Mutating a minibinder against a DJ-1/PfpI family protein

The starting design was an 81-residue minibinder that laid its first strand alongside a strand of its target, a DJ-1/PfpI family protein from Pseudomonas viridiflava. Every structure and every effect on binding described here came from computation, not from an experiment.

Target sequence: SLHKLDLLVVCGGYRTALKADTGLNDLLQAAAEQSVMLAGLWNGAWFLGSAGLLDGYRCALHPEHRPALAEICRDAQATSEAFVIDRDRLTASSPAGAFHMALEWIGSLHGKA

Starting binder: PPERPRLTILTIAVDEDGRRSEVTIVIEPDNTVTIERSDAPAAIIRDPRGRPVLRIALPGVPLADAERAGRETDVPVPVYN

Predicted complex (target, then binder):
């Protein structure tokens, strides 16, 4: 049940084939409809874009992968930052970025009492 | 003091062949991490070259060795079993 998730992460490696995956797209779209936070690590941003879930969002993406994302998602604002948290989307382009992204996200969930 | 909420995280890893594996991770407010459901040995965070750098969790998730090693550095800390 997607509604119990606090975060759904898609991660791929340097050599992951960037091909549309209808089952993954359906899952990501269903999670977004349930207001689940979505994260993409490495090539994970491409999969978020492939599902139509980065339109109008800033995201972190290594320059090498930028043309592939632009082919499928022209409204994503790919940056050269190590990570980006933009509303309900989290992206990281490096291992250090993913670490800091996780720290910042978890930290934002601790209240200010 | 405020308590961190109990977190449920689903990680989907996509390998070089496009195959997917899933790991559901629960992080308790005391930072205890458990694997609630897995159809793969672990979620693996990979560097841009595809090499595994973290196993089971996102950076900063409090698995003993991974969290301790990564908590105090700006650089990725490889965590292998």
């Amino acid at each position: 049940s997607l509604h119990k998730l606090d975060l759904l992460v898609v991660c791929g490696g340097y050599r992951t084939a960037l091909k549309a995956d209808t089952g993954l797209n359906d899952l990501l779209q269903a999670a977004a409809e349930q207001s689940v936070m979505l994260a993409g690590l490495w090539n994970g941003a491409w999969f978020l874009g492939s599902a139509g879930l980065l339109d109008g969002y800033r995201c972190a993406l290594h320059p090498e992968h930028r043309p592939a994302l632009a082919e499928i998602c022209r409204d994503a604002q790919a940056t050269s930052e190590a990570f980006v948290i933009d509303r309900d989307r989290l992206t990281a382009s490096s291992p250090a970025g993913a670490f800091h992204m996780a720290l910042e996200w978890i930290g934002s969930l601790h209240g200010k009492a | 003091p405020p308590e961190r909420p109990r977190l449920t995280i689903l990680t989907i890893a996509v390998d070089e062949d496009g195959r997917r594996s899933e790991v559901t991770i629960v992080i308790e407010p005391d930072n205890t991490v458990t694997i609630e459901r897995s159809d793969a040995p672990a979620a693996i965070i990979r560097d841009p070259r595809g090499r595994p750098v973290l196993r089971i969790a996102l950076p900063g998730v409090p698995l003993a060795d991974a969290e301790r090693a990564g908590r105090e550095t700006d650089v990725p800390v490889p965590v292998y079993n």

Backbone hydrogen bonds joined binder T8, L10, I12 and V14 to the target stretch from D6 to C11. Along this seam, binder L7 lay against target W105 and L109, L10 against target L5 and L8, I12 against target L24, and V14 against target T16 and F47. Nearby, binder E16 rested on target R15, and binder R20 formed a salt bridge with target D21. Each round made one mutation in the baseline, the best binder so far.

The first round tried I12W, which underperformed the starting design by a wide margin in silico. Isoleucine had touched target L24 while its backbone paired with V9 and C11. With tryptophan, the binder could not be placed reliably. The large, rigid ring probably could not fit without prying the strands apart.

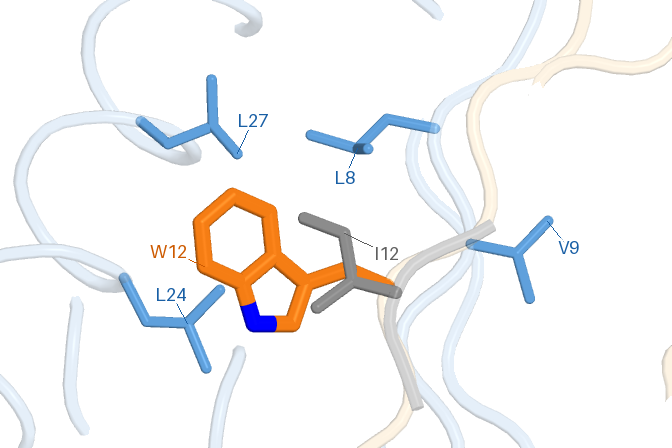
Binder mutation I12W, with the old side chain in gray, the new one in orange, and target L8, V9, L24 and L27 in blue. Here and below, any dashes link polar atoms that lie close in one sampled model; the text goes by what most predictions agree on, which may be fewer bonds.

E16V, in round two, also underperformed heavily. The binder's glutamate had lain against target R15, and the valine version had no dependable position on the target. A branched, greasy side chain may be a poor choice for a loop beside a positively charged arginine.

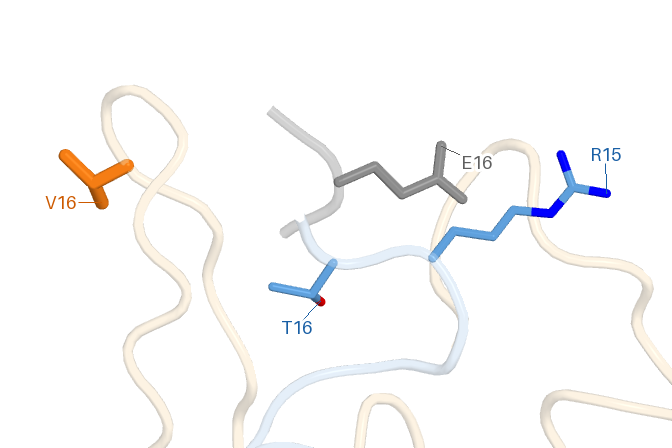
E16V near target R15 and T16, with the variant overlaid on the earlier design's pose.

Round three brought T73F, which outperformed the baseline in silico and was kept. Neither residue made a consistent target contact from this spot in the binder's sixth strand. The binder shifted, however: its P2 gained a backbone hydrogen bond to target H110, its R4 reached target I106, and its I12 met target L8. The benefit may have come indirectly, through that repositioning.

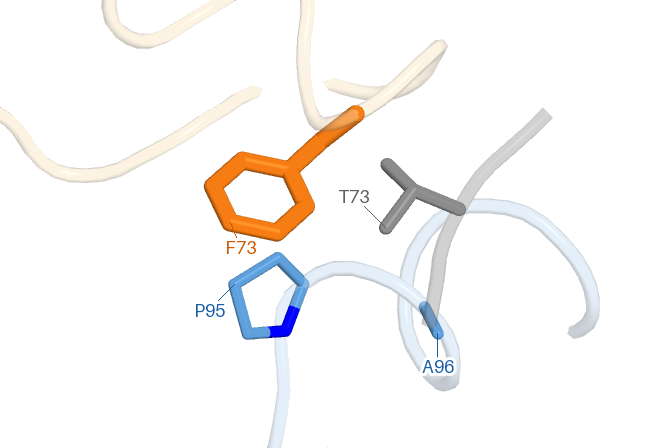
T73F with target P95 and A96, the old binder overlaid on the new pose.

With L10I, the fourth round's design fell far below the new baseline. Isoleucine kept leucine's contacts with target L5 and L8 and its backbone bonds to L7 and V9. But the binder moved, separating its P2 from target H110 and its P5 from target L109. Branching closer to the backbone may have altered the fit, though the local contacts did not explain so large a loss.

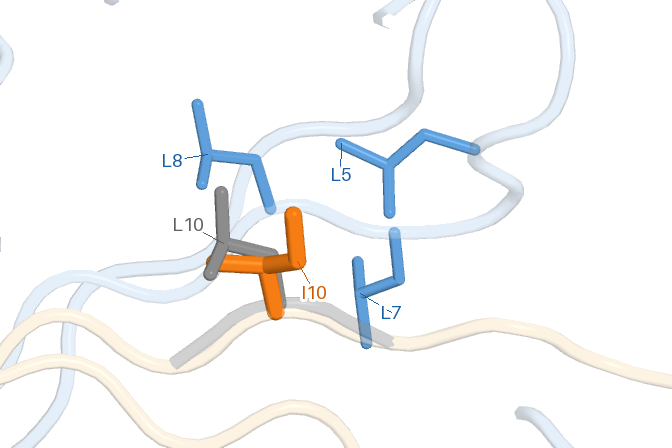
L10I beside target L5, L7 and L8.

In round five, T11V strongly outperformed the baseline in silico and joined T73F. Valine sat against target V9 as threonine had, but with a methyl group in place of a hydroxyl, which likely suited that nonpolar neighbour better. Binder F73 now reached target C11 and G12, and binder P78 met target W105. Meanwhile, binder P2, R4 and P5 let go of target H110, I106 and L109, respectively, suggesting that those contacts were dispensable.

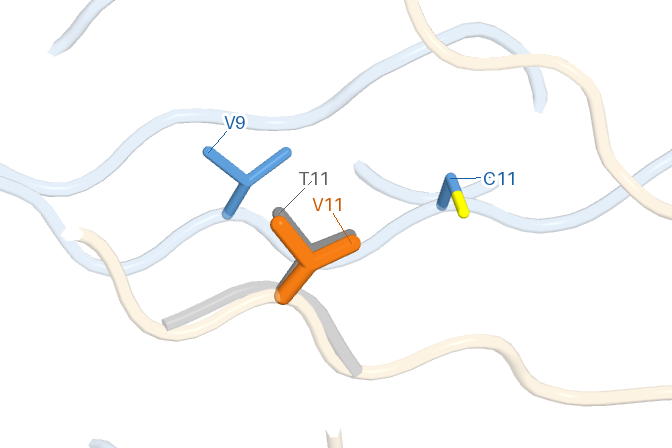
T11V beside target V9 and C11.

I9M, the sixth round's mutation, performed about level with the baseline and was not kept. Isoleucine had touched target L7 and W105, whereas methionine touched L7 and V9. Exchanging one hydrophobic partner for another appeared to be an even trade.

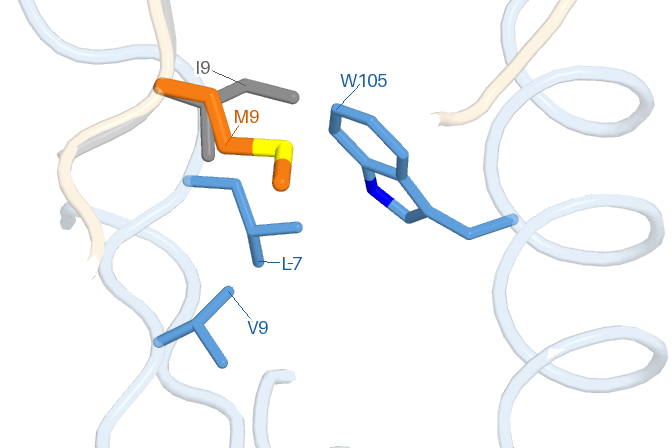
I9M with target L7, V9 and W105.

Round seven repeated I12W, now alongside T11V and T73F, and it again underperformed severely. Isoleucine had been nestled against target L8 and L24, and tryptophan once more left the binder without a trustworthy placement. The intervening mutations had apparently made no room for the ring.

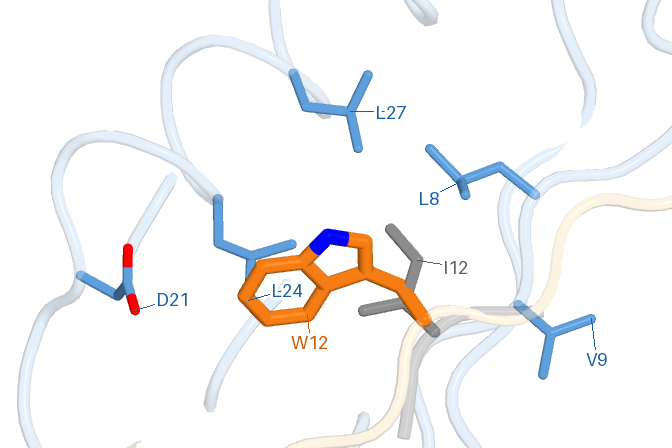
I12W among target L8, V9, D21, L24 and L27.

The eighth round's E16D made little difference in silico, so glutamate stayed. In this baseline it formed a salt bridge with target R15. The shorter aspartate lost the bridge but still touched R15 and gained a backbone hydrogen bond with target A17, while binder F73 reached target G13. Set beside E16V, this suggested that acidic or polar character mattered more than the bridge itself.

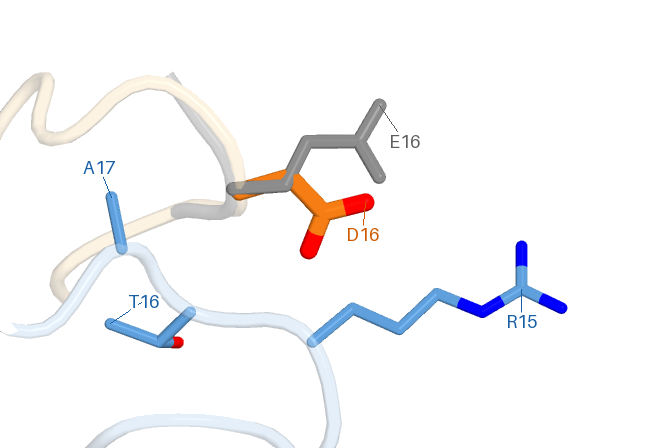
E16D near target R15, T16 and A17.

P78L underperformed by a large margin in round nine. From a loop near the binder's C-terminus, proline had fitted against A102, W105 and I106 on a target helix. Leucine only grazed A102, and binder Y80 lost its hold on target I106. Proline's compact ring restricts the backbone, and it plausibly held this loop in a shape that matched the helix.

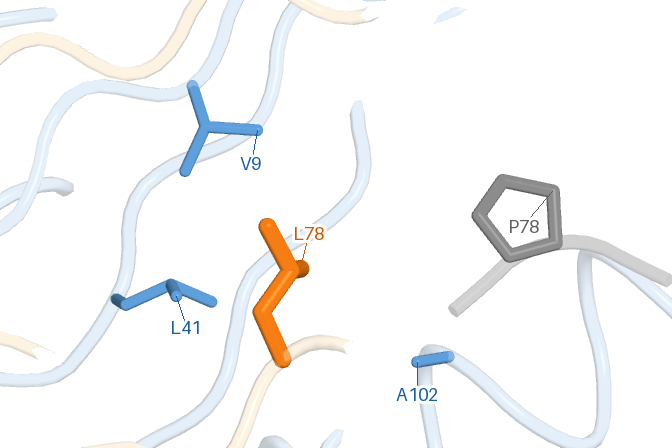
P78L with target V9, L41 and A102, the old binder overlaid on the new pose.

Round ten tested I12M, which roughly matched the baseline and was set aside. Methionine preserved the backbone pairing and the contacts with target L8 and L24, and extended to L27. Binder F73 also met target G13, and binder V75 met target L41, without a net benefit. The site seemed to accept a flexible hydrophobic chain where it had rejected tryptophan's bulk.

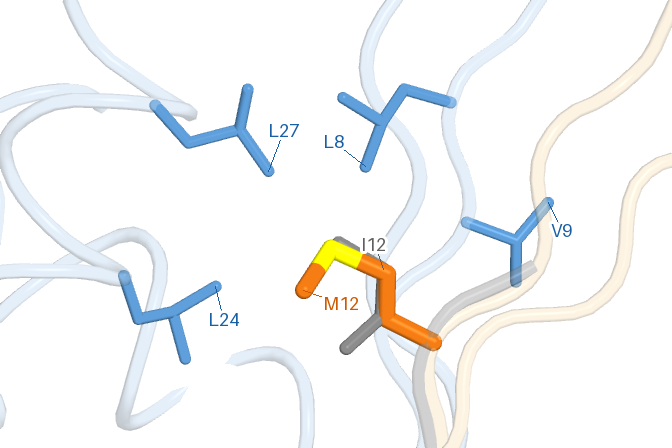
I12M among target L8, V9, L24 and L27.

In round eleven, V14Q greatly underperformed in silico. Like valine, glutamine hydrogen-bonded through its backbone to target C11 and T16 and lay against T16 and F47, so the contacts alone gave no explanation. One possibility is that tucking a polar amide against the phenylalanine cost it favorable interactions with water.

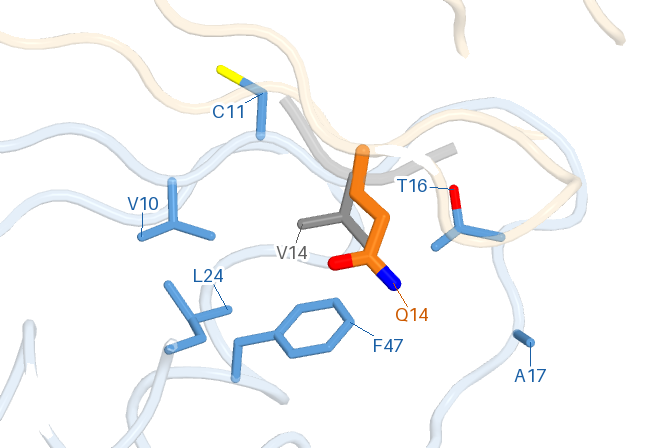
V14Q surrounded by target V10, C11, T16, A17, L24 and F47.

V79A followed in round twelve and underperformed, though less sharply. Valine had only brushed target L103 and I106, and alanine made no lasting contact. Binder P5 regained target L109, but binder Y80 came away from target I106, as it had with P78L. Valine may have helped to position the loop despite touching little itself.

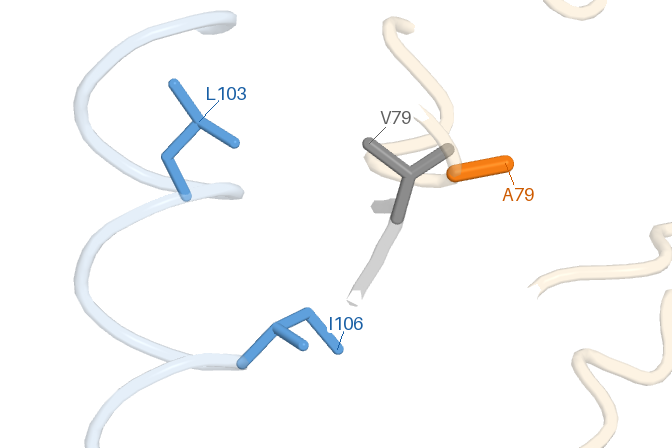
V79A near target L103 and I106.

Round thirteen, R20N, ended in a near tie, leaving the baseline unchanged. Arginine, on the binder's second strand, had made a salt bridge with target D21 and leaned on L24, while asparagine offered just a hydrogen bond to D21. Elsewhere, binder F73 touched target G13, and binder R71 came close to the like charge of target R15. The salt bridge did not appear essential.

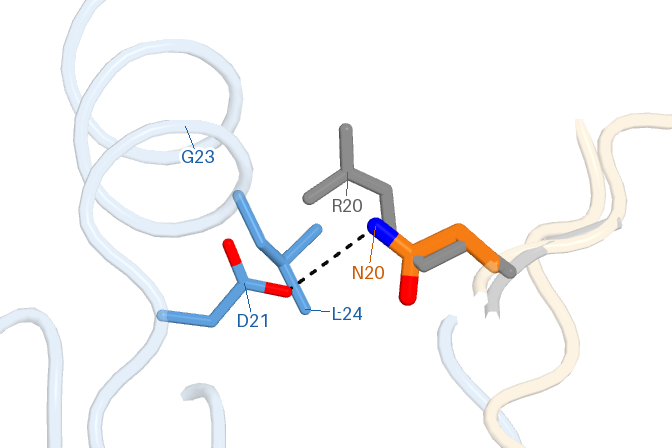
R20N with target D21, G23 and L24.

Nor did T8R, in round fourteen, perform noticeably differently. Arginine retained threonine's backbone hydrogen bonds to target D6 and added a contact with L5, and binder F73 again reached target G13. This position probably contributed mainly through its backbone, which either residue could supply. Threonine remained.

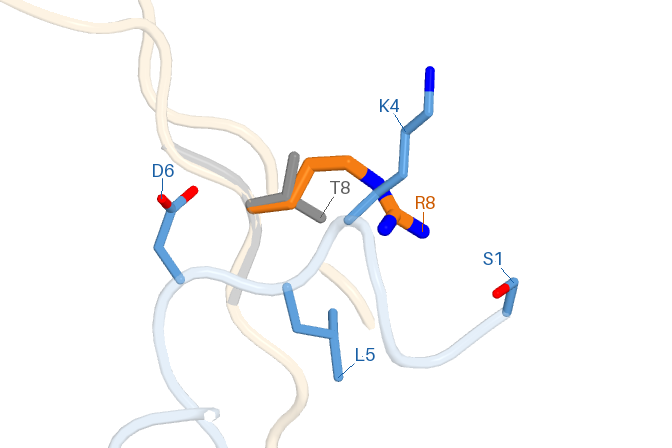
T8R beside target S1, K4, L5 and D6.

The fifteenth round tried R51M, which was on a par with the baseline in silico and was not adopted. From the binder's fifth strand, both side chains rested on target F99, and in the variant binder R49 did too. Arginine's positive charge seemed unnecessary for this contact with the aromatic ring.

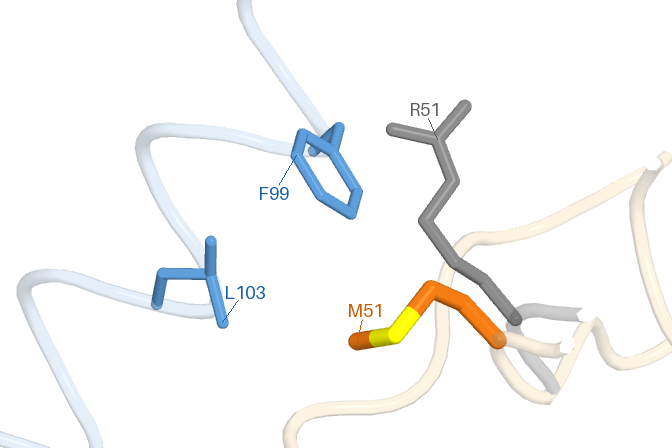
R51M near target F99 and L103.

D74F came out about even in round sixteen and was also dropped. Aspartate and phenylalanine each merely skimmed target W42, although binder V75 gained a contact with target L41. Even this drastic change in chemistry had little effect, perhaps because the side chain lay at the fringe of the interface.

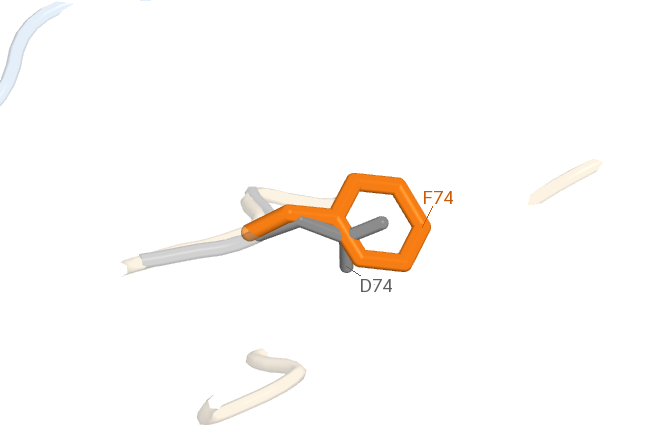
D74F, with no target residue close enough to be drawn.

In round seventeen, E72T outperformed the baseline in silico and was carried forward. Neither glutamate nor threonine had a persistent target contact from this binder loop, but binder V75 settled against target L41. That contact had also appeared with the neutral I12M and D74F, so it was not a sufficient explanation. Threonine may have helped to arrange the adjoining sixth strand.

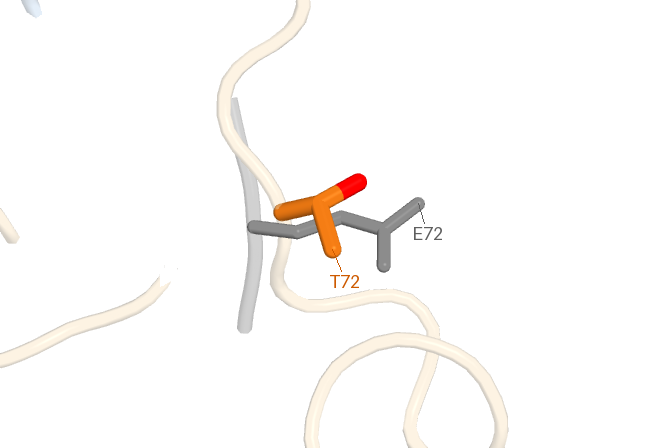
E72T, with no target residue near enough to appear.

Round eighteen's R51Q essentially matched this new baseline, and arginine was retained. Glutamine lay against target F99 just as arginine and methionine had. Charged, nonpolar and neutral polar side chains had all served, possibly because each was long enough to reach the ring.

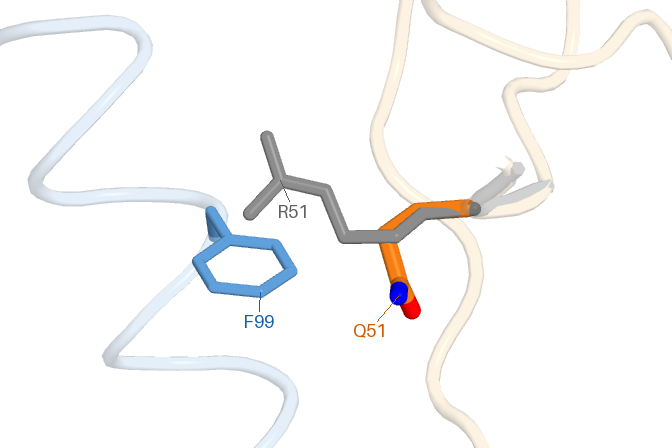
R51Q beside target F99.

The best design overall was the one from round seventeen, carrying T11V, E72T and T73F. It far outperformed the starting design in silico, and its interface was predicted with confidence.

Final binder: PPERPRLTILVIAVDEDGRRSEVTIVIEPDNTVTIERSDAPAAIIRDPRGRPVLRIALPGVPLADAERAGRTFDVPVPVYN

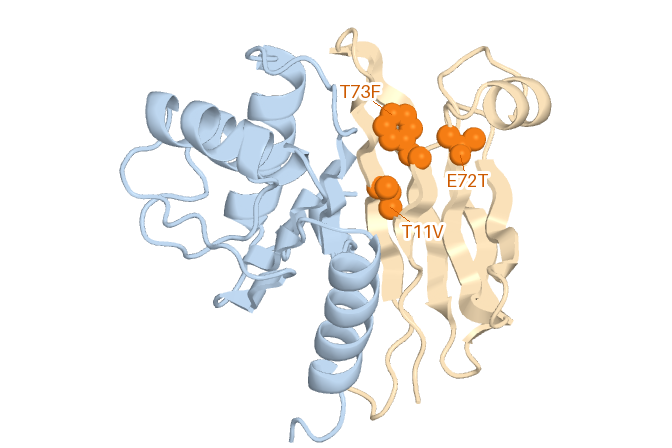
The whole final complex, with the target in pale blue, the binder in pale orange, and side chains that differ from the start as orange spheres.

Taken together, the predictions favored a binder strand that paired with the target backbone from D6 to C11 and presented medium-sized or small hydrophobic side chains. On the binder, that meant leucine rather than isoleucine at position 10, valine at 11 against target V9, isoleucine or methionine at 9 and 12, and valine at 14 against target F47. Tryptophan at 12 and glutamine at 14 were choices to avoid. Beside target R15, binder position 16 accepted either acidic residue but not valine.

The predictions also favored a second hydrophobic patch, with binder F73 and V75 near target C11, binder P76 on target A98 and F99, and binder P78 and Y80 against the target helix around I106. Threonine was preferred to glutamate at binder position 72, while leucine at 78 and alanine at 79 both weakened predicted binding. Binder positions 8, 20, 51 and 74 tolerated the replacements tried, and extra contacts alone were no guarantee of a better design.